Side-chain changes in an antibody Fv against a DUF4258 protein

The target was a bacterial DUF4258 domain-containing protein.

Target sequence: MVHRFTEHALRVLEERNILREWVELTIAEPDYEETKPDGTRHYIRSIEAYGSRYLRVVVNERSEPPKIVTVFFDRRVSRRSR

Starting Fv, numbered sequentially along each chain: VH: EVQLQQSGAELVRAGSSVKMSCKASGYTFTSYSMNWVKQRPGQGLEWIGYIFTRSGYTKYNEKFKGKTTLTVDKSSSTAYMQLRSLTSEDSAVYFCARVDWLSVDDDTEYWGQGTTLTVSS VL: DIQMTQTTSSLSASLGDRVTISCRASQDIKKYLNWYQQKPDGTVKLLIYYTKNLQSGVPSRFSGSGSGTDYSLTISNLEQEDIATYFCQQTRGSTRTFGGGTKLEIK

Predicted starting complex, target first:
């Protein structure tokens, strides 16, 4: 599975110490997936090695190969209402 | 220059175990995964699994779970594959391949030369 | 479990020909498809990744196409060095599956 990074996404990985393998696992084996109105595909996975926080990976799948636009830990996914 | 040097041919008895190696050079070992592939004589390629060389996380083809163990030694930039409970079905050539899934260039994969395993009864 | 099928197991062609090798997936693989060349001496090289992107050093007479479940490799202006077996591989998700291979021979 091959993907490219935007310059923004590369900076985010470095600044936030997000491991490449976390991004790869999130795309390959997501807990959740969704397509947003802007046409980007979002892959979401709990990262056990980082306190089981949810990593969101945003992909532009119109590129060939697809481009990773940004990555971040999404606190809203970890919230479960009762 | 990226190079993957695999260990030499093995002749082993059925029921035993074998551990073969794939020594990497010319790149940062912990930045890429290592994949392993089996090819029996006169047959096609079968993907065995991969290992993330930094964390040691492994993913196996379901067919090879219980048969194989993938490991790495970061200090020697070497990936290993162990096969257990050998049978004649394990006689094959085994390849290692460095894969870059998150690359910005056109050099995404490099393959080793293969290791021939022959299992005798 | 994604199965990959190459229905043509062997193919004969003449030097200078254009040949097309087909590959079908059991489900949509979203263009996550690679092509590999295995020479008669056993060496394996990646030719094409993500359906149509050439690996560095691969001649431009190799091209790939497809989407969904149906993919193909085209070799234009066939040369003697193109005698090999060609494998497709799906790379969607965390698993990998090869096709059965297509052996190319020169008449």
């Amino acid at each position: 599975m091959v993907h490219r990074f935007t310059e923004h996404a590369l900076r985010v990985l470095e600044e936030r110490n997000i491991l490449r393998e976390w991004v790869e696992l999130t795309i390959a084996e997501p807990d959740y997936e969704e397509t947003k109105p802007d046409g980007t595909r979002h892959y979401i996975r709990s990262i056990e090695a980082y306190g089981s926080r949810y990593l969101r990976v945003v992909v532009n799948e119109r590129s060939e190969p697809p481009k990773i636009v940004t990555v971040f830990f999404d606190r809203r996914v970890s919230r479960r209402s009762r | 220059e990226v190079q993957l040097q695999q260990s030499g041919a093995e002749l082993v008895r059925a029921g035993s175990s074998v551990k073969m190696s794939c020594k990497a050079s010319g790149y940062t070992f912990t930045s890429y995964s290592m994949n392993w592939v089996k090819q029996r004589p006169g047959q096609g390629l079968e993907w065995i699994g991969y290992i993330f060389t930094r964390s040691g996380y492994t993913k196996y083809n379901e067919k090879f779970k219980g048969k194989t163990t993938l490991t790495v030694d970061k200090s020697s930039s070497t990936a290993y594959m162990q096969l257990r409970s050998l049978t004649s079905e394990d006689s094959a050539v085994y390849f290692c391949a460095r894969v870059d899934w998150l690359s910005v260039d056109d050099d995404t994969e490099y393959w080793g030369q293969g290791t021939t395993l022959t299992v005798s009864s | 479990d994604i199965q990959m099928t190459q229905t043509t197991s062997s193919l004969s062609a003449s030097l200078g020909d254009r040949v097309t090798i087909s590959c079908r997936a059991s489900q949509d693989i979203k263009k996550y498809l690679n092509w590999y060349q295995q020479k008669p001496d056993g060496t394996v090289k990646l030719l094409i990744y993500y359906t149509k992107n050439l690996q560095s050093g691969v001649p431009s007479r190799f091209s790939g196409s497809g989407s969904g479940t149906d993919y193909s490799l085209t070799i234009s202006n066939l040369e003697q060095e193109d005698i090999a077996t060609y494998f497709c591989q799906q790379t969607r998700g965390s698993t990998r599956t090869f096709g059965g291979g297509t052996k190319l021979e020169i008449k």

All structures and effects on binding were predicted by computer, and none was measured at the bench.

Trial 1. VH K59P + VL Y49F was predicted to destabilize the complex, so the starting design remained the running best. Proline gave up the salt bridge from VH K59 to target E29. VL F49 still lay against target V2 and also met P65, but it lacked the tyrosine hydroxyl and lost the hydrogen bond to target R4. Either polar loss, or proline's constraint on the backbone, could have been responsible.

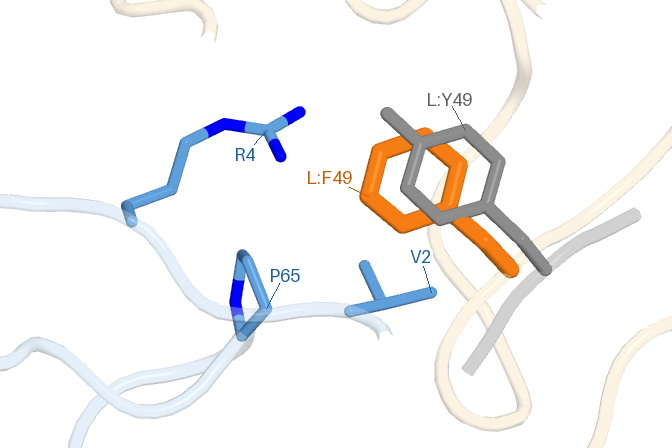
VL Y49F, with the old side chain in gray, the new one in orange and target V2, R4 and P65 in blue. Throughout, dashed lines are the polar contacts of just the one model drawn; only those that persist from model to model count as bonds in the text.

Trial 2. VH S31A + VH V104I left the modelled interface about as good as before and was not kept. Alanine, like serine, only grazed target R20. The larger isoleucine brushed target L10 as well as R4, apparently too lightly to matter.

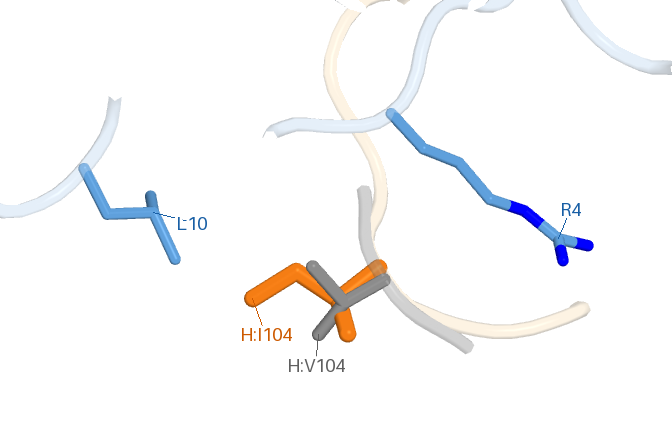
VH V104I beside target R4 and L10.

Trial 3. VH F52R underperformed severely in silico and was dropped. The phenyl ring had rested on target E21, E24 and L25, along one face of a helix. The arginine variant could not be placed reliably on the target, so its contacts were unknown. The result suggested that this patch preferred a nonpolar partner despite its glutamates.

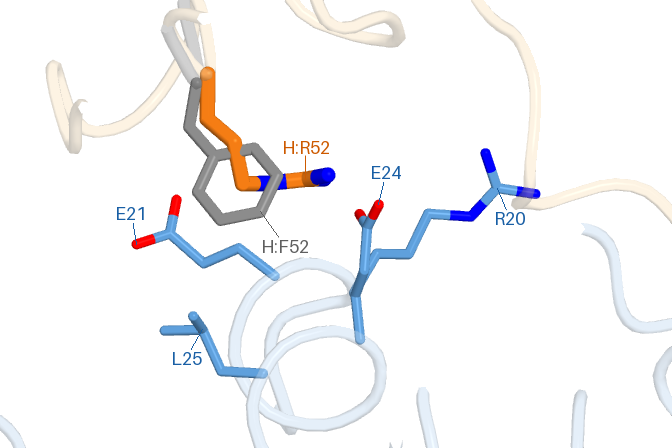
VH F52R laid onto the earlier design's pose, with target R20, E21, E24 and L25.

Trial 4. VH F52K was predicted to be very harmful and was discarded. Lysine stayed against target E21 and L25 and formed a salt bridge with E24. Nearby, target E29 lost its bonds to VH K59 and VL S94 while gaining contacts with VH Y50 and VH Y57. The new ion pair probably could not repay the cost of removing the ring and partly burying a charge.

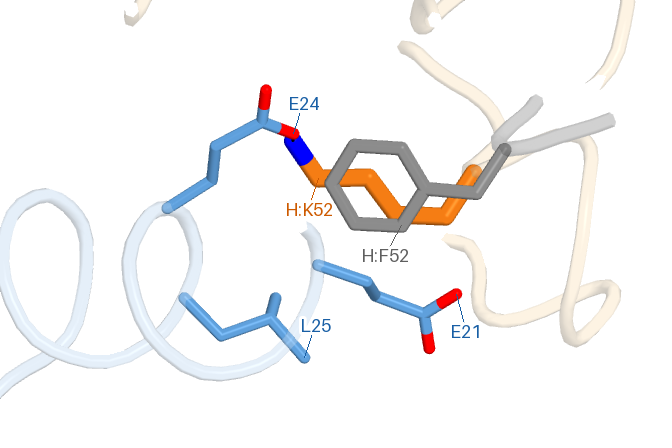
VH F52K with target E21, E24 and L25.

Trial 5. With VH R54Y + VH W101S the modelled interface improved, and this became the running best. VH Y54 kept the contact with target L19 and added a backbone-mediated hydrogen bond to E21. The tryptophan had leaned on target M1, whereas the small serine hydrogen-bonded to that residue's backbone, preserving both the contact with target E24 and the main-chain bond to H3. The added hydrogen bonds may have explained the gain, but neither change was tested alone.

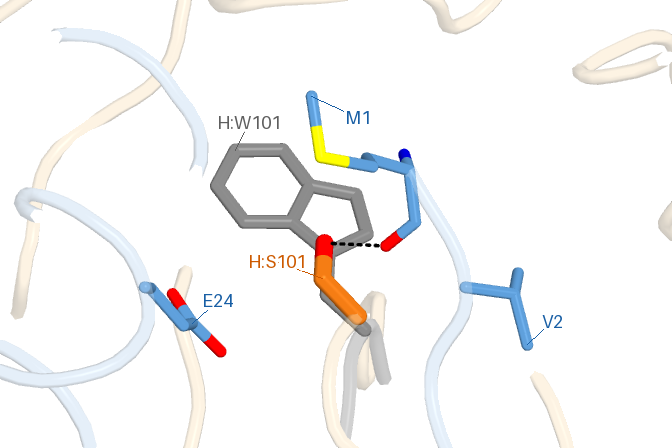
VH W101S with target M1, V2 and E24.

Trial 6. VH Y54R + VL R96W was predicted to destabilize the complex greatly and was rejected. Restoring arginine removed the backbone-mediated bond to target E21. VL W96, like the arginine it replaced, hardly reached target M1, but VL T91 lost its main-chain bond to M1 and VL S94 let go of target E29. The bulky indole may have disturbed that VL loop, although its effect could not be separated from the reversion.

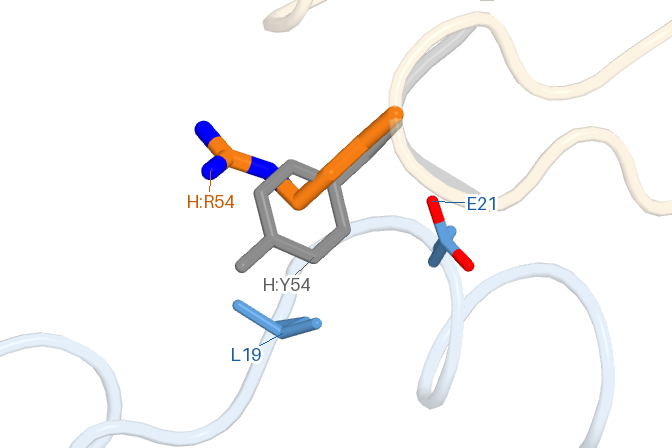
VH Y54R next to target L19 and E21.

Trial 7. VH F52M + VH Y54F performed about as well in silico as the running best, which was retained. Methionine covered target E21, E24 and L25 as the ring had, suggesting that a flexible nonpolar chain could serve here. VH F54 kept the contact with target L19 and the bond to E21, so the hydroxyl appeared dispensable. The salt bridge from VH K59 to target E29 disappeared without a net penalty.

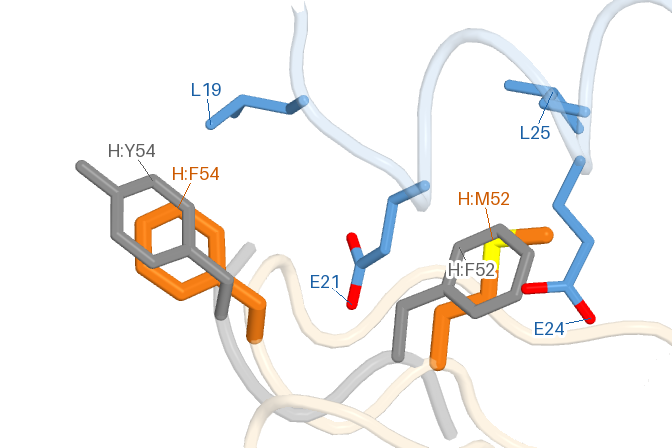
VH F52M + VH Y54F with target L19, E21, E24 and L25.

Trial 8. VH D100L was predicted to stabilize the complex and was carried forward in the new running best. The aspartate had formed a salt bridge with target R20 but also sat near the negative charge of E24. Leucine instead made a nonpolar contact with target V2, and VH S103 gained a main-chain hydrogen bond to F5 in the target's N-terminal strand. Relief of repulsion and better backbone pairing plausibly outweighed the lost salt bridge.

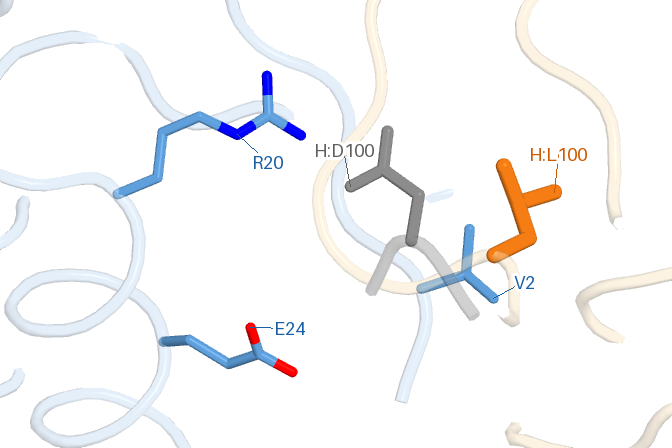
VH D100L among target V2, R20 and E24.

Trial 9. VH D106Q + VL N53I was predicted to be harmless but offered no gain and was not adopted. The aspartate was by then only marginally in contact with target R4, and glutamine found no lasting partner. Isoleucine settled against target P65, which asparagine had merely skimmed, while VL Y49 lost its own contact with that proline. One nonpolar contact may simply have replaced another.

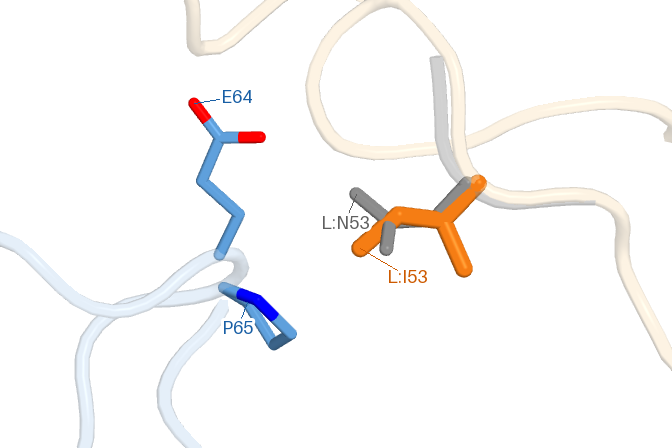
VL N53I beside target E64 and P65.

Trial 10. VH S31N + VH Y54E made little difference to the modelled interface, and the running best stood. Asparagine rested against target R20 in place of the serine's backbone-mediated hydrogen bond, and VH Y57 lost its bond to target E29. Glutamate preserved the contact with target L19 and the backbone-mediated bond to E21, suggesting that VH position 54 did not require a ring.

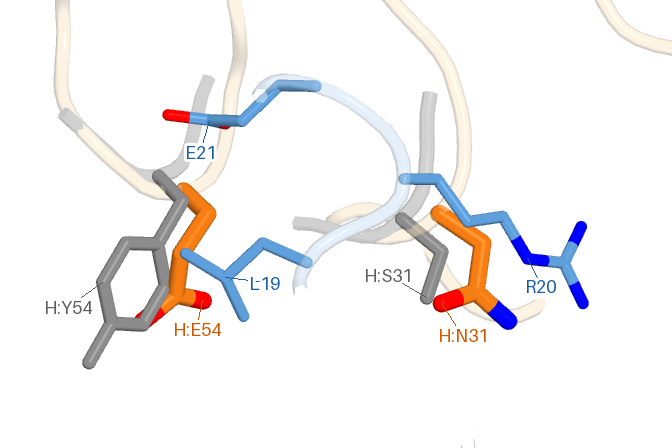
VH S31N + VH Y54E with target L19, R20 and E21.

Trial 11. VH V104S roughly matched the running best in silico and was set aside. Valine had lain against target L10, whereas serine only brushed L10 and R4. VH L102 picked up target I68, while VH L100 lost target V2 and VL S94 lost its hydrogen bond to target E29. The valine side chain seemed to contribute little overall.

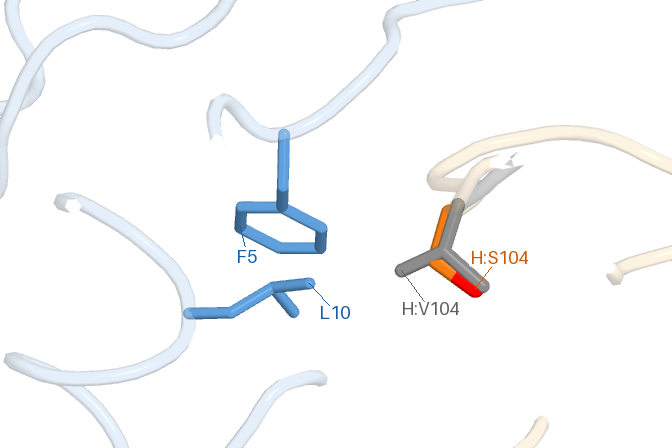
VH V104S near target F5 and L10.

Trial 12. VH F52L was predicted to be neither helpful nor harmful, and phenylalanine stayed. Leucine held on to target E21 and L25 but no longer covered E24, which took a hydrogen bond from VH S33. Target E29 lost its bonds to VH K59 and VL S94, as it had with VH F52K. That pointed to the positive charge, more than those lost bonds, as the likely problem in trial 4.

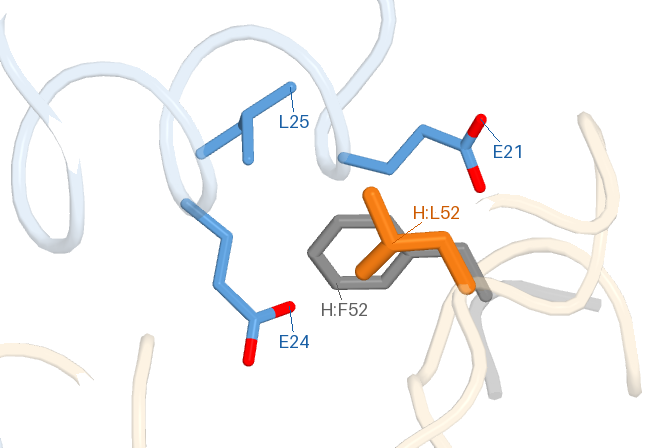
VH F52L with target E21, E24 and L25.

Trial 13. After VL Y50F the modelled interface neither improved nor deteriorated, and the change was not kept. Both rings lay along target E64, P65 and P66. Aromatic faces pair well with proline, and the hydroxyl apparently added little.

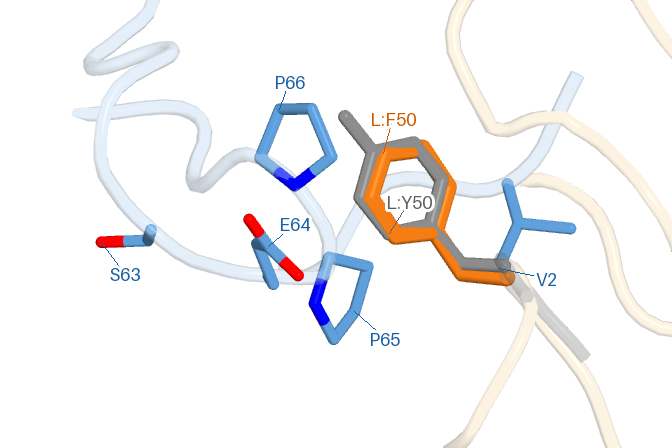
VL Y50F with target V2, S63, E64, P65 and P66.

Trial 14. VH Y57W + VL Y49W underperformed the running best in silico and was dropped. VH W57 still touched target L25 but lost the hydrogen bond to E29. VL W49 lay against target V2, R4 and P65 without the tyrosine's hydrogen bond to R4, and VH S101 lost its bond to the backbone of target M1. Larger rings seemed a poor exchange for these polar contacts, though either change could have caused the decline.

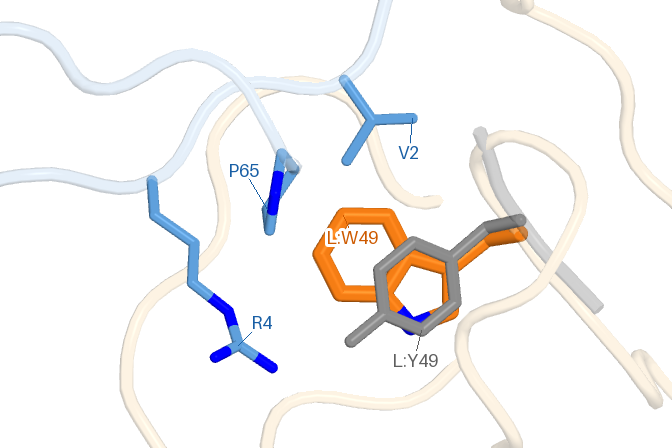
VL Y49W beside target V2, R4 and P65.

Trial 15. With VH L100F + VH S103D the modelled interface deteriorated sharply, and the pair was rejected. Phenylalanine kept the contact with target V2 and also engaged M1, including through a main-chain bond. Aspartate, however, lost the serine's backbone pairing with target H3 and F5 and only grazed L10, while VH S101 lost its bonds to target M1 and H3. The bulkier ring, the new charge or both probably pulled the loop out of register with the strand.

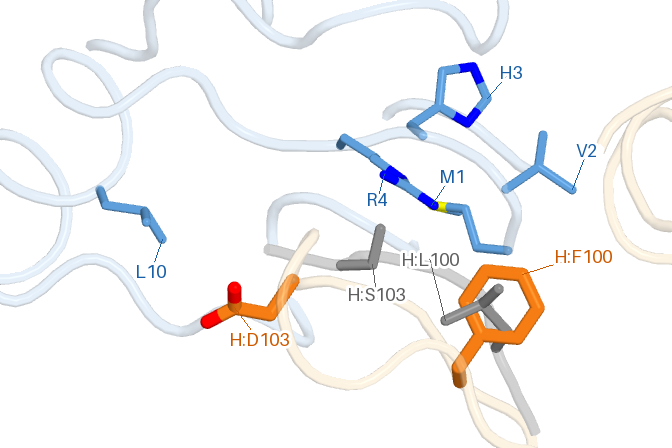
VH L100F + VH S103D with target M1, V2, H3, R4 and L10.

The best design overall carried VH R54Y + VH D100L + VH W101S, from trials 5 and 8, and far outperformed the starting Fv in silico.

Final Fv: VH: EVQLQQSGAELVRAGSSVKMSCKASGYTFTSYSMNWVKQRPGQGLEWIGYIFTYSGYTKYNEKFKGKTTLTVDKSSSTAYMQLRSLTSEDSAVYFCARVLSLSVDDDTEYWGQGTTLTVSS VL: DIQMTQTTSSLSASLGDRVTISCRASQDIKKYLNWYQQKPDGTVKLLIYYTKNLQSGVPSRFSGSGSGTDYSLTISNLEQEDIATYFCQQTRGSTRTFGGGTKLEIK

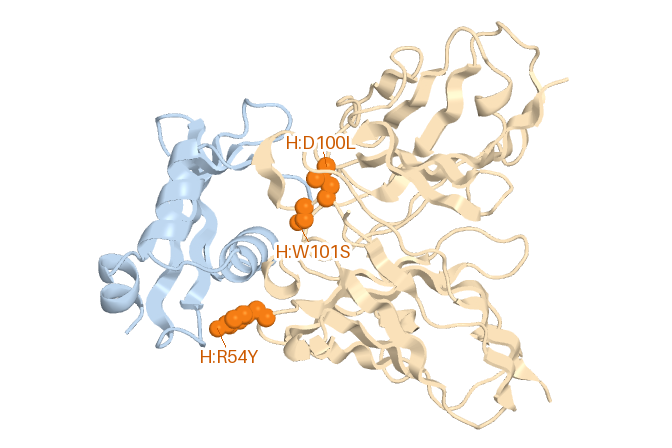
The whole final complex, with the target in pale blue, the binder in pale orange and the side chains that differ from the start as orange spheres.

The predictions favored a binder that paired its backbone with the target's N-terminal strand, through VH S101 and VH S103 against target H3 and F5. Small serines suited those positions, and leucine was preferred at VH 100 over an aspartate close to target E24. On the target helix, VH 52 called for a nonpolar side chain such as phenylalanine, leucine or methionine, while VH 54 accepted tyrosine, phenylalanine or glutamate. An aromatic ring at VL 50 covered the target's E64 to P66 loop. Tyrosine remained the safer choice at VL 49 and VH 57, bonding to target R4 and E29 respectively, though that evidence came from paired changes.

The clearest thing to avoid in the models was a positive charge at VH 52, however inviting the nearby glutamates looked. Paired changes also argued for caution with phenylalanine at VH 100 alongside aspartate at VH 103, tryptophan at VL 96 alongside arginine at VH 54, and proline at VH 59 alongside phenylalanine at VL 49.